Mutating a minibinder against yeast Nrd1

The target is Nrd1 of Saccharomyces cerevisiae, an RNA-binding protein that helps terminate transcription of noncoding RNAs.

Target sequence: MPDELNVSNNPHYRPKPVSYDSTLPPDHIKVYSRTLFIGGVPLNMKEWDLANVLKPFAEVQSVILNNSRKHAFVKVYSRHEAENVLQNFNKDGALPLRTRWGVGFGPRDCCDYQHGYSIIPMHRLTDADKKWSVSAQWGGTSGQPLVTGIVFEEPDIIVGEGVSSKAISQKMPTDSGRNGPRSGKPLEHHHHHH

Starting minibinder, 90 residues: MSRALWLSFDLVPEEDGEVNRVLVRVSPDAEDGDVEEHDIPFDGGRLFKRIYRRDGRWYADVVVAEEDDPDHVHYPRFRLRLRAVFEFRR

Predicted starting complex, target first:
Amino acid sequence: MPDELNVSNNPHYRPKPVSYDSTLPPDHIKVYSRTLFIGGVPLNMKEWDLANVLKPFAEVQSVILNNSRKHAFVKVYSRHEAENVLQNFNKDGALPLRTRWGVGFGPRDCCDYQHGYSIIPMHRLTDADKKWSVSAQWGGTSGQPLVTGIVFEEPDIIVGEGVSSKAISQKMPTDSGRNGPRSGKPLEHHHHHH
Amino acid sequence: MSRALWLSFDLVPEEDGEVNRVLVRVSPDAEDGDVEEHDIPFDGGRLFKRIYRRDGRWYADVVVAEEDDPDHVHYPRFRLRLRAVFEFRR
Repeated sequence: MPDELNVSNNPHYRPKPVSYDSTLPPDHIKVYSRTLFIGGVPLNMKEWDLANVLKPFAEVQSVILNNSRKHAFVKVYSRHEAENVLQNFNKDGALPLRTRWGVGFGPRDCCDYQHGYSIIPMHRLTDADKKWSVSAQWGGTSGQPLVTGIVFEEPDIIVGEGVSSKAISQKMPTDSGRNGPRSGKPLEHHHHHH
Repeated sequence: MSRALWLSFDLVPEEDGEVNRVLVRVSPDAEDGDVEEHDIPFDGGRLFKRIYRRDGRWYADVVVAEEDDPDHVHYPRFRLRLRAVFEFRR
């Protein structure tokens, strides 16, 4: 069912923009993250303090805060809102917070953390990823099929009803780099002798 | 009606580890038996939270850490400590 027909039943409804990028390789898709990483969180700051300071810039969907590591992951309901946070929140540096892109969907090694999107070969997606991409309540393709070059926003997924490609990539024996927005870099790499 | 309902809870590890504090928006119009699925990004991965309404109260649990499927993410075991359901308004 198209999301436009269900707008009145979803109080946090956001449009699901879809476009096509002809420069992508065959069988690749592009997914814009709606997930932010916030570092530099003071020890006395609480998760609702983060939601509250972000409120002028975005409607926050969730916050998960790790005070010991002084960081939080924040998901917002649309890519436009995530971009607004990244561009405008704390612009004067009054808070010690550092805001960066996080990964919300797809293999972590496919993410361009500078620009906050992933370019994903379709064979790296699980059957569940593909289902979620077209049927998600937030993000996704709003029913359009996954074809070469399709561009859409991070879909919400349902863990436990299928296998996530992001979850698969987390099993890689990588690291203490679980501080979020680093993707795929091995701890020891002979290719980095330069 | 135009309320923003929030659920706040802690993820408390069963062994030594770090507590994560979670805040997630929940539906103010949920009925008993309704389940909300929340895809909550978590350090280096993702955390799924099932949040349900039963007998007029909200409940939440962590599902991902308890799955036996080797293709799912396995996190350290957590106990969930529910803190509040509240409105968060300006």

The site centers on an exposed target strand, Gln61 to Asn66, flanked by a helix bearing Glu47 and Trp48 and by a surface that includes Phe73, Lys75 and Ile157. All structures and binding effects here are computational predictions, with no experimental measurement behind them. Each design is compared with the template, the best design up to that point.

1. Val63→Ala scores far below the starting template, and no reliable complex is modelled. The binder's Val63 lies in its fifth strand and has no lasting contact with the target. Interface contacts therefore cannot explain the loss; removing two methyl groups may instead loosen the binder's own packing.

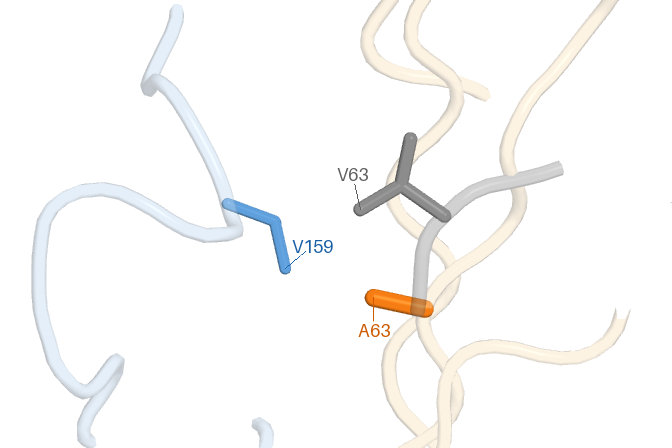
Val63→Ala overlaid on the template's pose near target Val159, with the old side chain gray, the new one orange and target residues blue. Only one of the repeated predictions is pictured each time, with dashes for its possible hydrogen bonds; a bond that most other predictions lack is treated as absent in the text.

2. Tyr75→Arg is predicted to be tolerated, but brings no gain and is not kept. Neither the ring nor the charged side chain engages the target steadily from this binder loop, which fits the unchanged result.

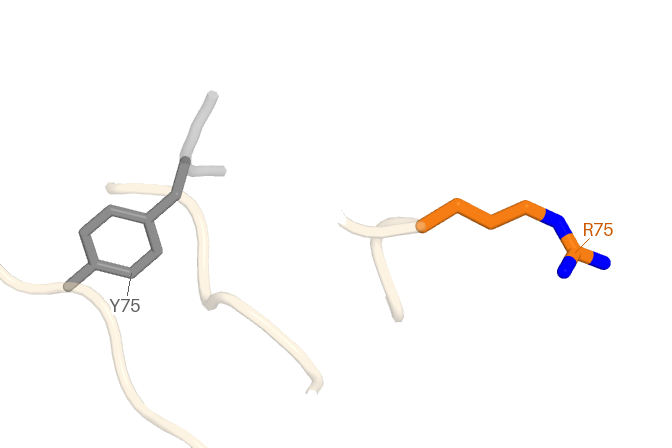
Tyr75→Arg, with the old binder overlaid on the new pose and no target residue near enough to draw.

3. Asp71→Arg scores level with the template, which stays. In its binder loop, the aspartate only grazes target Val163, and the arginine finds no regular partner. The pose shifts, bringing binder Glu37 against target Val159 and binder Phe48 against target Ile157, without net benefit.

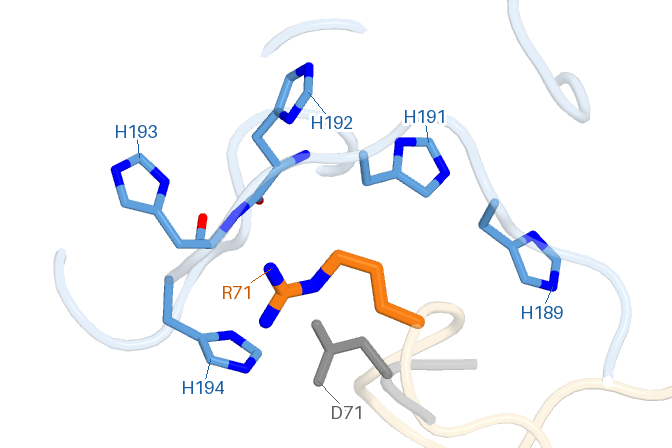
Asp71→Arg, with the old binder overlaid on the new pose, near target His189 and His191 to His194.

4. Trp6→Val is predicted to be severely damaging, leaving the binder without a dependable placement. In the template, this first-strand tryptophan rests on target Val60. Valine is also hydrophobic, but is probably too short to cover the same surface.

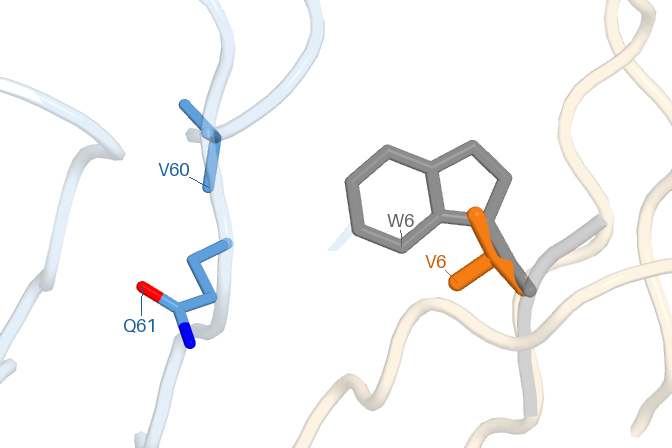
Trp6→Val overlaid on the template's pose, beside target Val60 and Gln61.

5. Phe48→Trp is predicted to be harmless, and the template is unchanged. Both rings lie against target Val159 from the binder's fourth strand, while elsewhere binder Arg25 stops packing on target Glu59. This nonpolar patch seems to accept a larger ring without rewarding it.

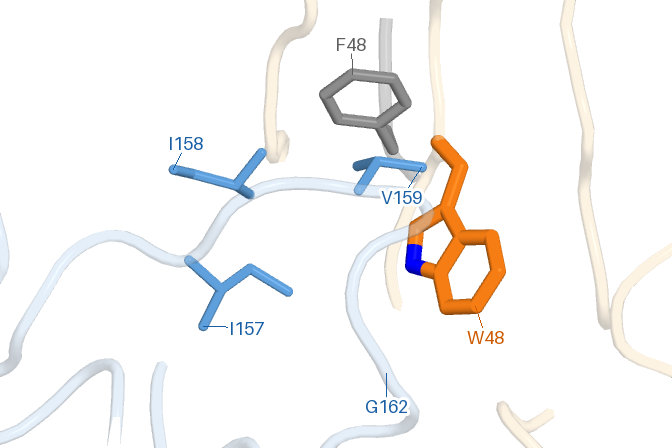
Phe48→Trp among target Ile157, Ile158, Val159 and Gly162.

6. Leu23→His is predicted to bind far worse, with no trustworthy pose. Leu23, in the binder's second strand, nestles against target Glu47, Trp48 and Val63 and forms a backbone hydrogen bond with that valine. A flat, polar imidazole plausibly fits this largely nonpolar niche poorly, unsettling the strand pairing beside it.

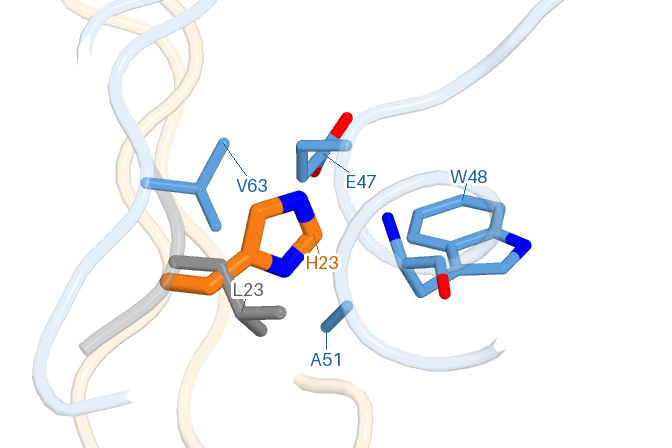
Leu23→His overlaid on the template's pose, with target Glu47, Trp48, Ala51 and Val63.

7. Val22→Ile is predicted to be neutral and is not adopted. Both second-strand side chains pack on target Ile64, and both branch at the β-carbon, a shape that suits strands. Two contacts lapse, binder Glu18 packing on target Asn66 and binder Phe88 on target Asn52, at no evident cost.

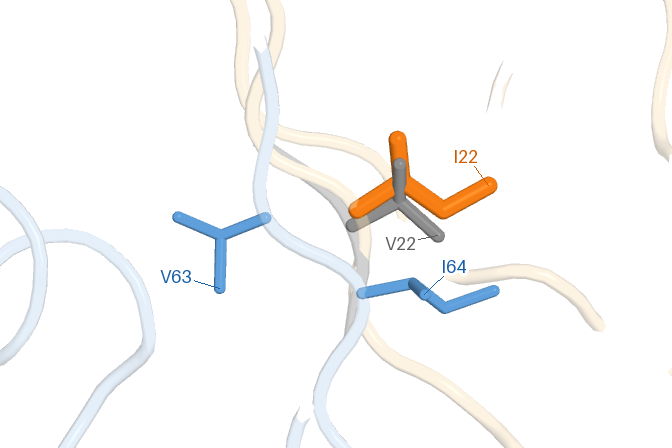
Val22→Ile beside target Val63 and Ile64.

8. Leu23→Ile + Glu37→Val + Gly45→Asp gives a large predicted loss and no credible complex. In the template, third-strand Glu37 only brushes target Ile158, and loop residue Gly45 brushes target Lys166 and Gln170. Leu23 is much more engaged, so its altered branching is a natural suspect, although replacing a glycine could also strain the loop.

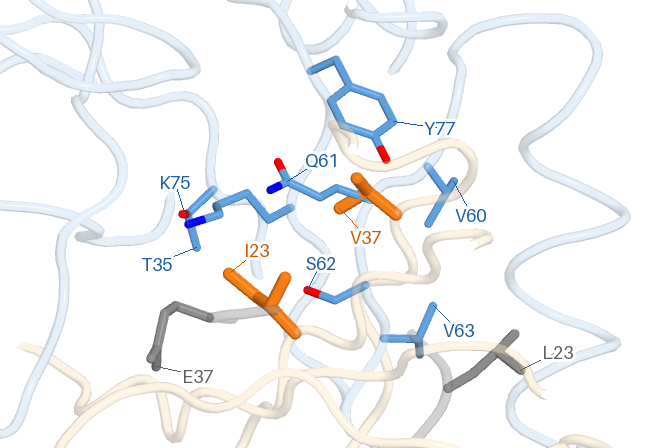
Leu23→Ile + Glu37→Val overlaid on the template's pose, with target residues including Val60 to Val63, Lys75 and Tyr77.

9. Glu18→Gln + Arg21→Leu + Pro41→Leu scores far below the template, and its placement is unresolved. The binder's Glu18, in a loop, hydrogen-bonds to target Asn66 and forms a salt bridge with target Arg69, which neutral glutamine cannot reproduce. Second-strand Arg21 packs on target Glu47 and pairs its backbone with target Leu65, while third-strand Pro41 rests on target Thr35 and Lys75. With three contact sites changed together, none can be singled out.

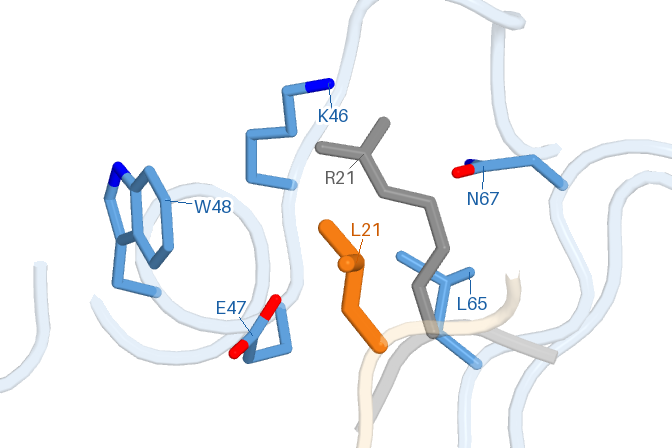
Arg21→Leu near target Lys46, Glu47, Trp48, Leu65 and Asn67.

10. Leu11→Asp + Glu18→Gln + Gly44→Tyr is predicted to be very harmful, again with no reliable pose. First-strand Leu11 lightly touches target Ile64, and loop residue Gly44 lightly touches target Gln170. Glu18 loses its charge as in design 9, but an acid beside a hydrophobic patch, or a bulky ring replacing glycine, could equally be responsible.

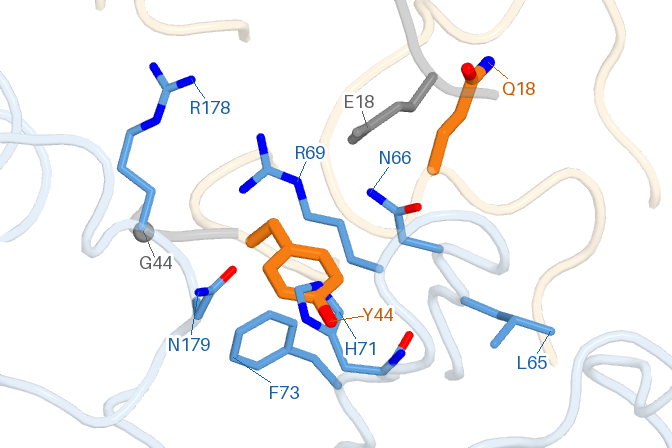
Glu18→Gln + Gly44→Tyr overlaid on the template's pose, with target residues including Asn66, Arg69, His71 and Phe73.

11. Gly45→Gln + Arg46→Phe + Val64→Trp is predicted to bind much worse and yields no convincing complex. Fourth-strand Arg46 hydrogen-bonds to the backbone of target Gly104 and packs on target Ile157 and Val159. Phenylalanine would remove its like-charge encounter with target Lys166, but also that hydrogen bond. Gly45 makes only glancing contact and fifth-strand Val64 nothing steady, so changes there may act through the binder's fold.

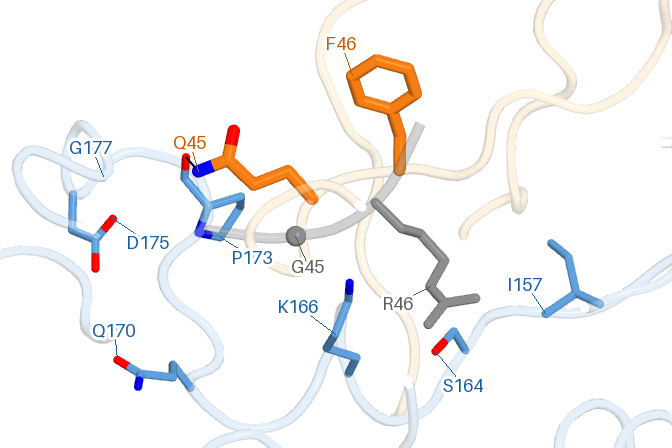
Gly45→Gln + Arg46→Phe near target residues including Ile157, Ser164, Lys166 and Gln170.

12. Ala4→Glu + Leu82→Asp + Phe88→Leu scores above the template and replaces it, carrying all three mutations forward. Seventh-strand Phe88 covered target Trp48, Ala51 and Asn52, whereas leucine retains only Trp48. Loop position 82 has no steady contact before or after, and first-strand Glu4 introduces a like charge near target Glu59. As the pose shifts, binder Arg25 loses its packing and salt bridge with Glu59, and binder Glu18 its packing on target Asn66. These contacts do not explain the gain.

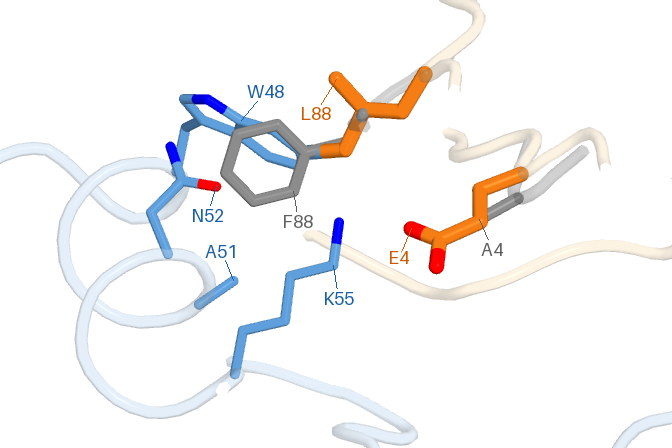
Phe88→Leu + Ala4→Glu with target Trp48, Ala51, Asn52 and Lys55.

13. Pro41→Thr produces a large predicted gain and becomes the template. The proline packed on target Thr35 and Lys75; the threonine meets target Val103 in a different pose. Threonine favors strands and restores the backbone NH that proline lacks, so it may let the binder's third strand settle more comfortably. In this pose, neighboring binder Ile40 packs on target Ile64, Phe73, Val74 and Lys75, and binder Glu4 forms a salt bridge with target Lys55. The benefit probably reflects this wider rearrangement.

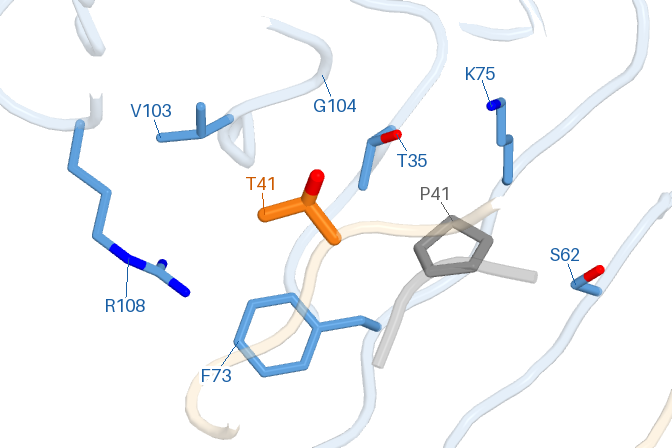
Pro41→Thr with target residues including Thr35, Lys75, Val103 and Arg108.

14. Asn20→Val + Arg21→Met + Ala84→Ser is predicted to be highly damaging, and no dependable pose emerges. Second-strand Asn20 packs on target Ile64, while seventh-strand Ala84 has no regular partner. Arg21 now also hydrogen-bonds to target Asn67, besides contacting Glu47 and Leu65. Methionine, like leucine in design 9, lacks arginine's polar tip, but neither substitution is tested alone.

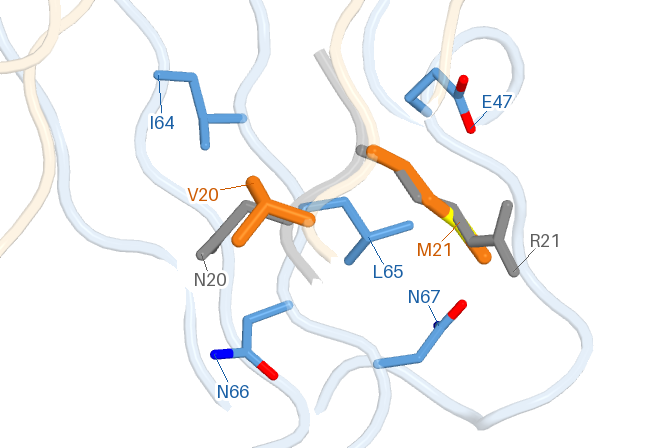
Arg21→Met + Asn20→Val near target Glu47 and Ile64 to Asn67.

15. Asn20→Val + His72→Phe + Arg83→Leu also falls far below the template, without a reliable placement. Of the two binder loop residues, His72 makes no steady contact and Arg83 lies against target Met172. Asn20→Val recurs from design 14, hinting that a more hydrophobic residue beside target Ile64 need not help, though the accompanying mutations leave this unproven.

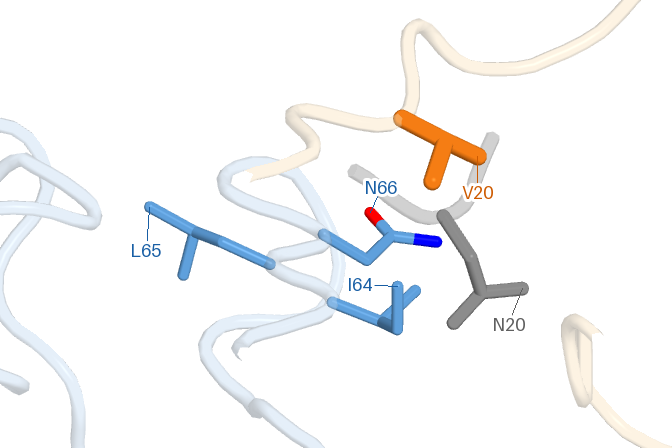
Asn20→Val beside target Ile64, Leu65 and Asn66.

16. Glu87→Thr is predicted to be strongly harmful. The glutamate, in the binder's seventh strand, forms a backbone hydrogen bond with target Gly177; the threonine holds no steady contact. The pose shifts, and binder Arg25 and His38 leave target Gln61 while binder Glu37 loses its backbone bond to target Gln137. New contacts, from binder Glu37 to target Val159 and binder Arg46 to target Gly104 and Ile157, do not compensate. Threonine has the same backbone groups as glutamate, so the effect is presumably indirect.

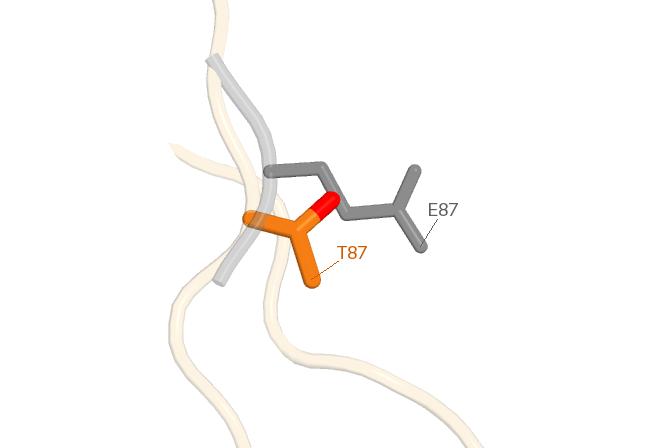
Glu87→Thr, with the old binder overlaid on the new pose and no target residue within drawing range.

17. Arg57→His + Tyr59→Lys + Phe78→Leu is predicted to bind far worse, in a different pose. Of these fifth- and sixth-strand binder residues, only Tyr59 even grazes the target, at Lys171 and Met172, and none of the replacements makes a lasting contact. Losing two aromatic rings may disturb the binder's sheet, but the contacts offer little explanation.

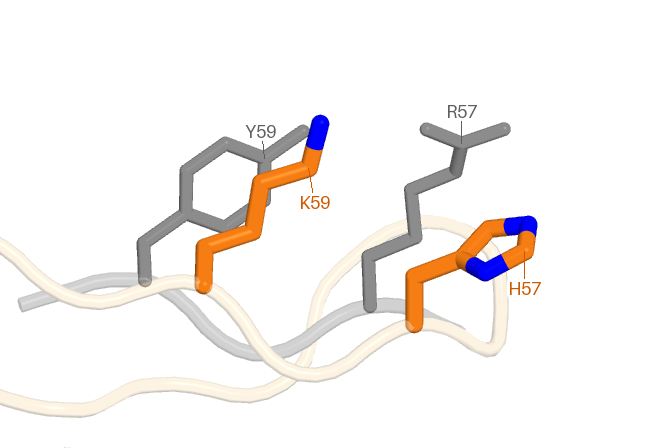
Tyr59→Lys + Arg57→His, with the old binder overlaid on the new pose and no target residue close enough to show.

18. Glu67→Asp gives a large predicted loss. The glutamate, in a binder loop, has no steady partner, while the aspartate skims target Gly162, Val163 and Ala167 in a different pose. The charge is conserved and only one methylene is removed, so the size of the loss has no clear explanation in these contacts.

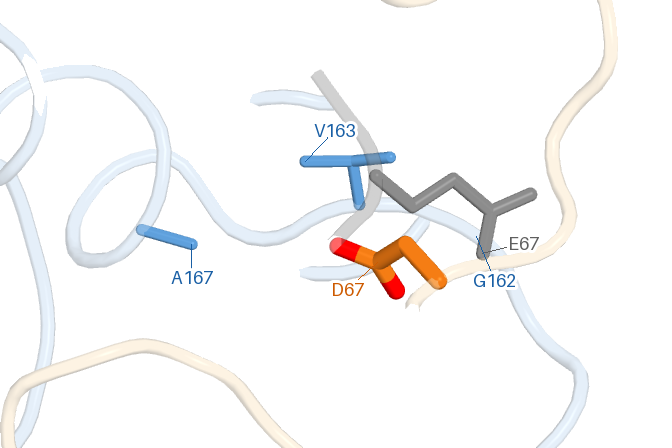
Glu67→Asp, with the old binder overlaid on the new pose, near target Gly162, Val163 and Ala167.

The best design overall is design 13, which carries Ala4→Glu + Pro41→Thr + Leu82→Asp + Phe88→Leu. It scores far above the starting design, and its interface is modelled with confidence.

Final sequence: MSRELWLSFDLVPEEDGEVNRVLVRVSPDAEDGDVEEHDITFDGGRLFKRIYRRDGRWYADVVVAEEDDPDHVHYPRFRLRDRAVFELRR

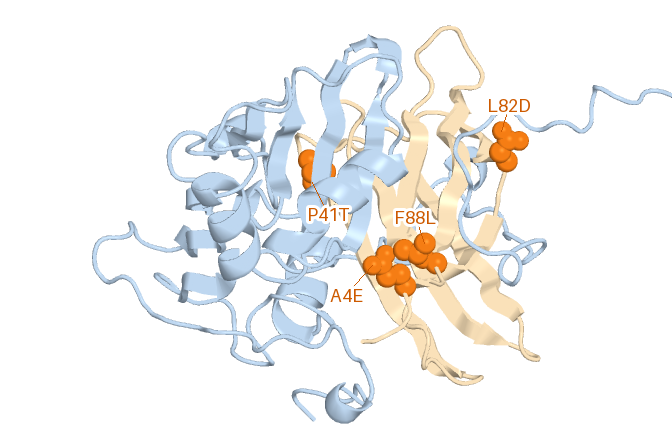
The whole final complex, with the target pale blue, the binder pale orange and side chains that differ from the start as orange spheres.

Against Nrd1, the predictions favor a binder strand that pairs with the target's exposed strand, joining binder Arg21, Leu23 and Arg25 to target Leu65, Val63 and Gln61 through backbone hydrogen bonds. Nonpolar side chains support this pairing: leucine at binder position 23 against target Trp48, tryptophan at 6 against target Val60, valine or isoleucine at 22 against target Ile64, and an aromatic ring at 48 against target Val159. Threonine is favored over proline at binder position 41, with Ile40 covering target Ile64 and Phe73. In the final model, binder acids meet target bases, Glu4 with Lys55, Glu18 and Asp43 with Arg69, and Asp39 with Lys75, although their individual value is untested.

The predictions argue against a small side chain at binder position 6, histidine at 23 and threonine at 87. They also caution against treating positions without target contacts as free to change, since shortening the binder's Val63 or Glu67 is predicted to be very damaging.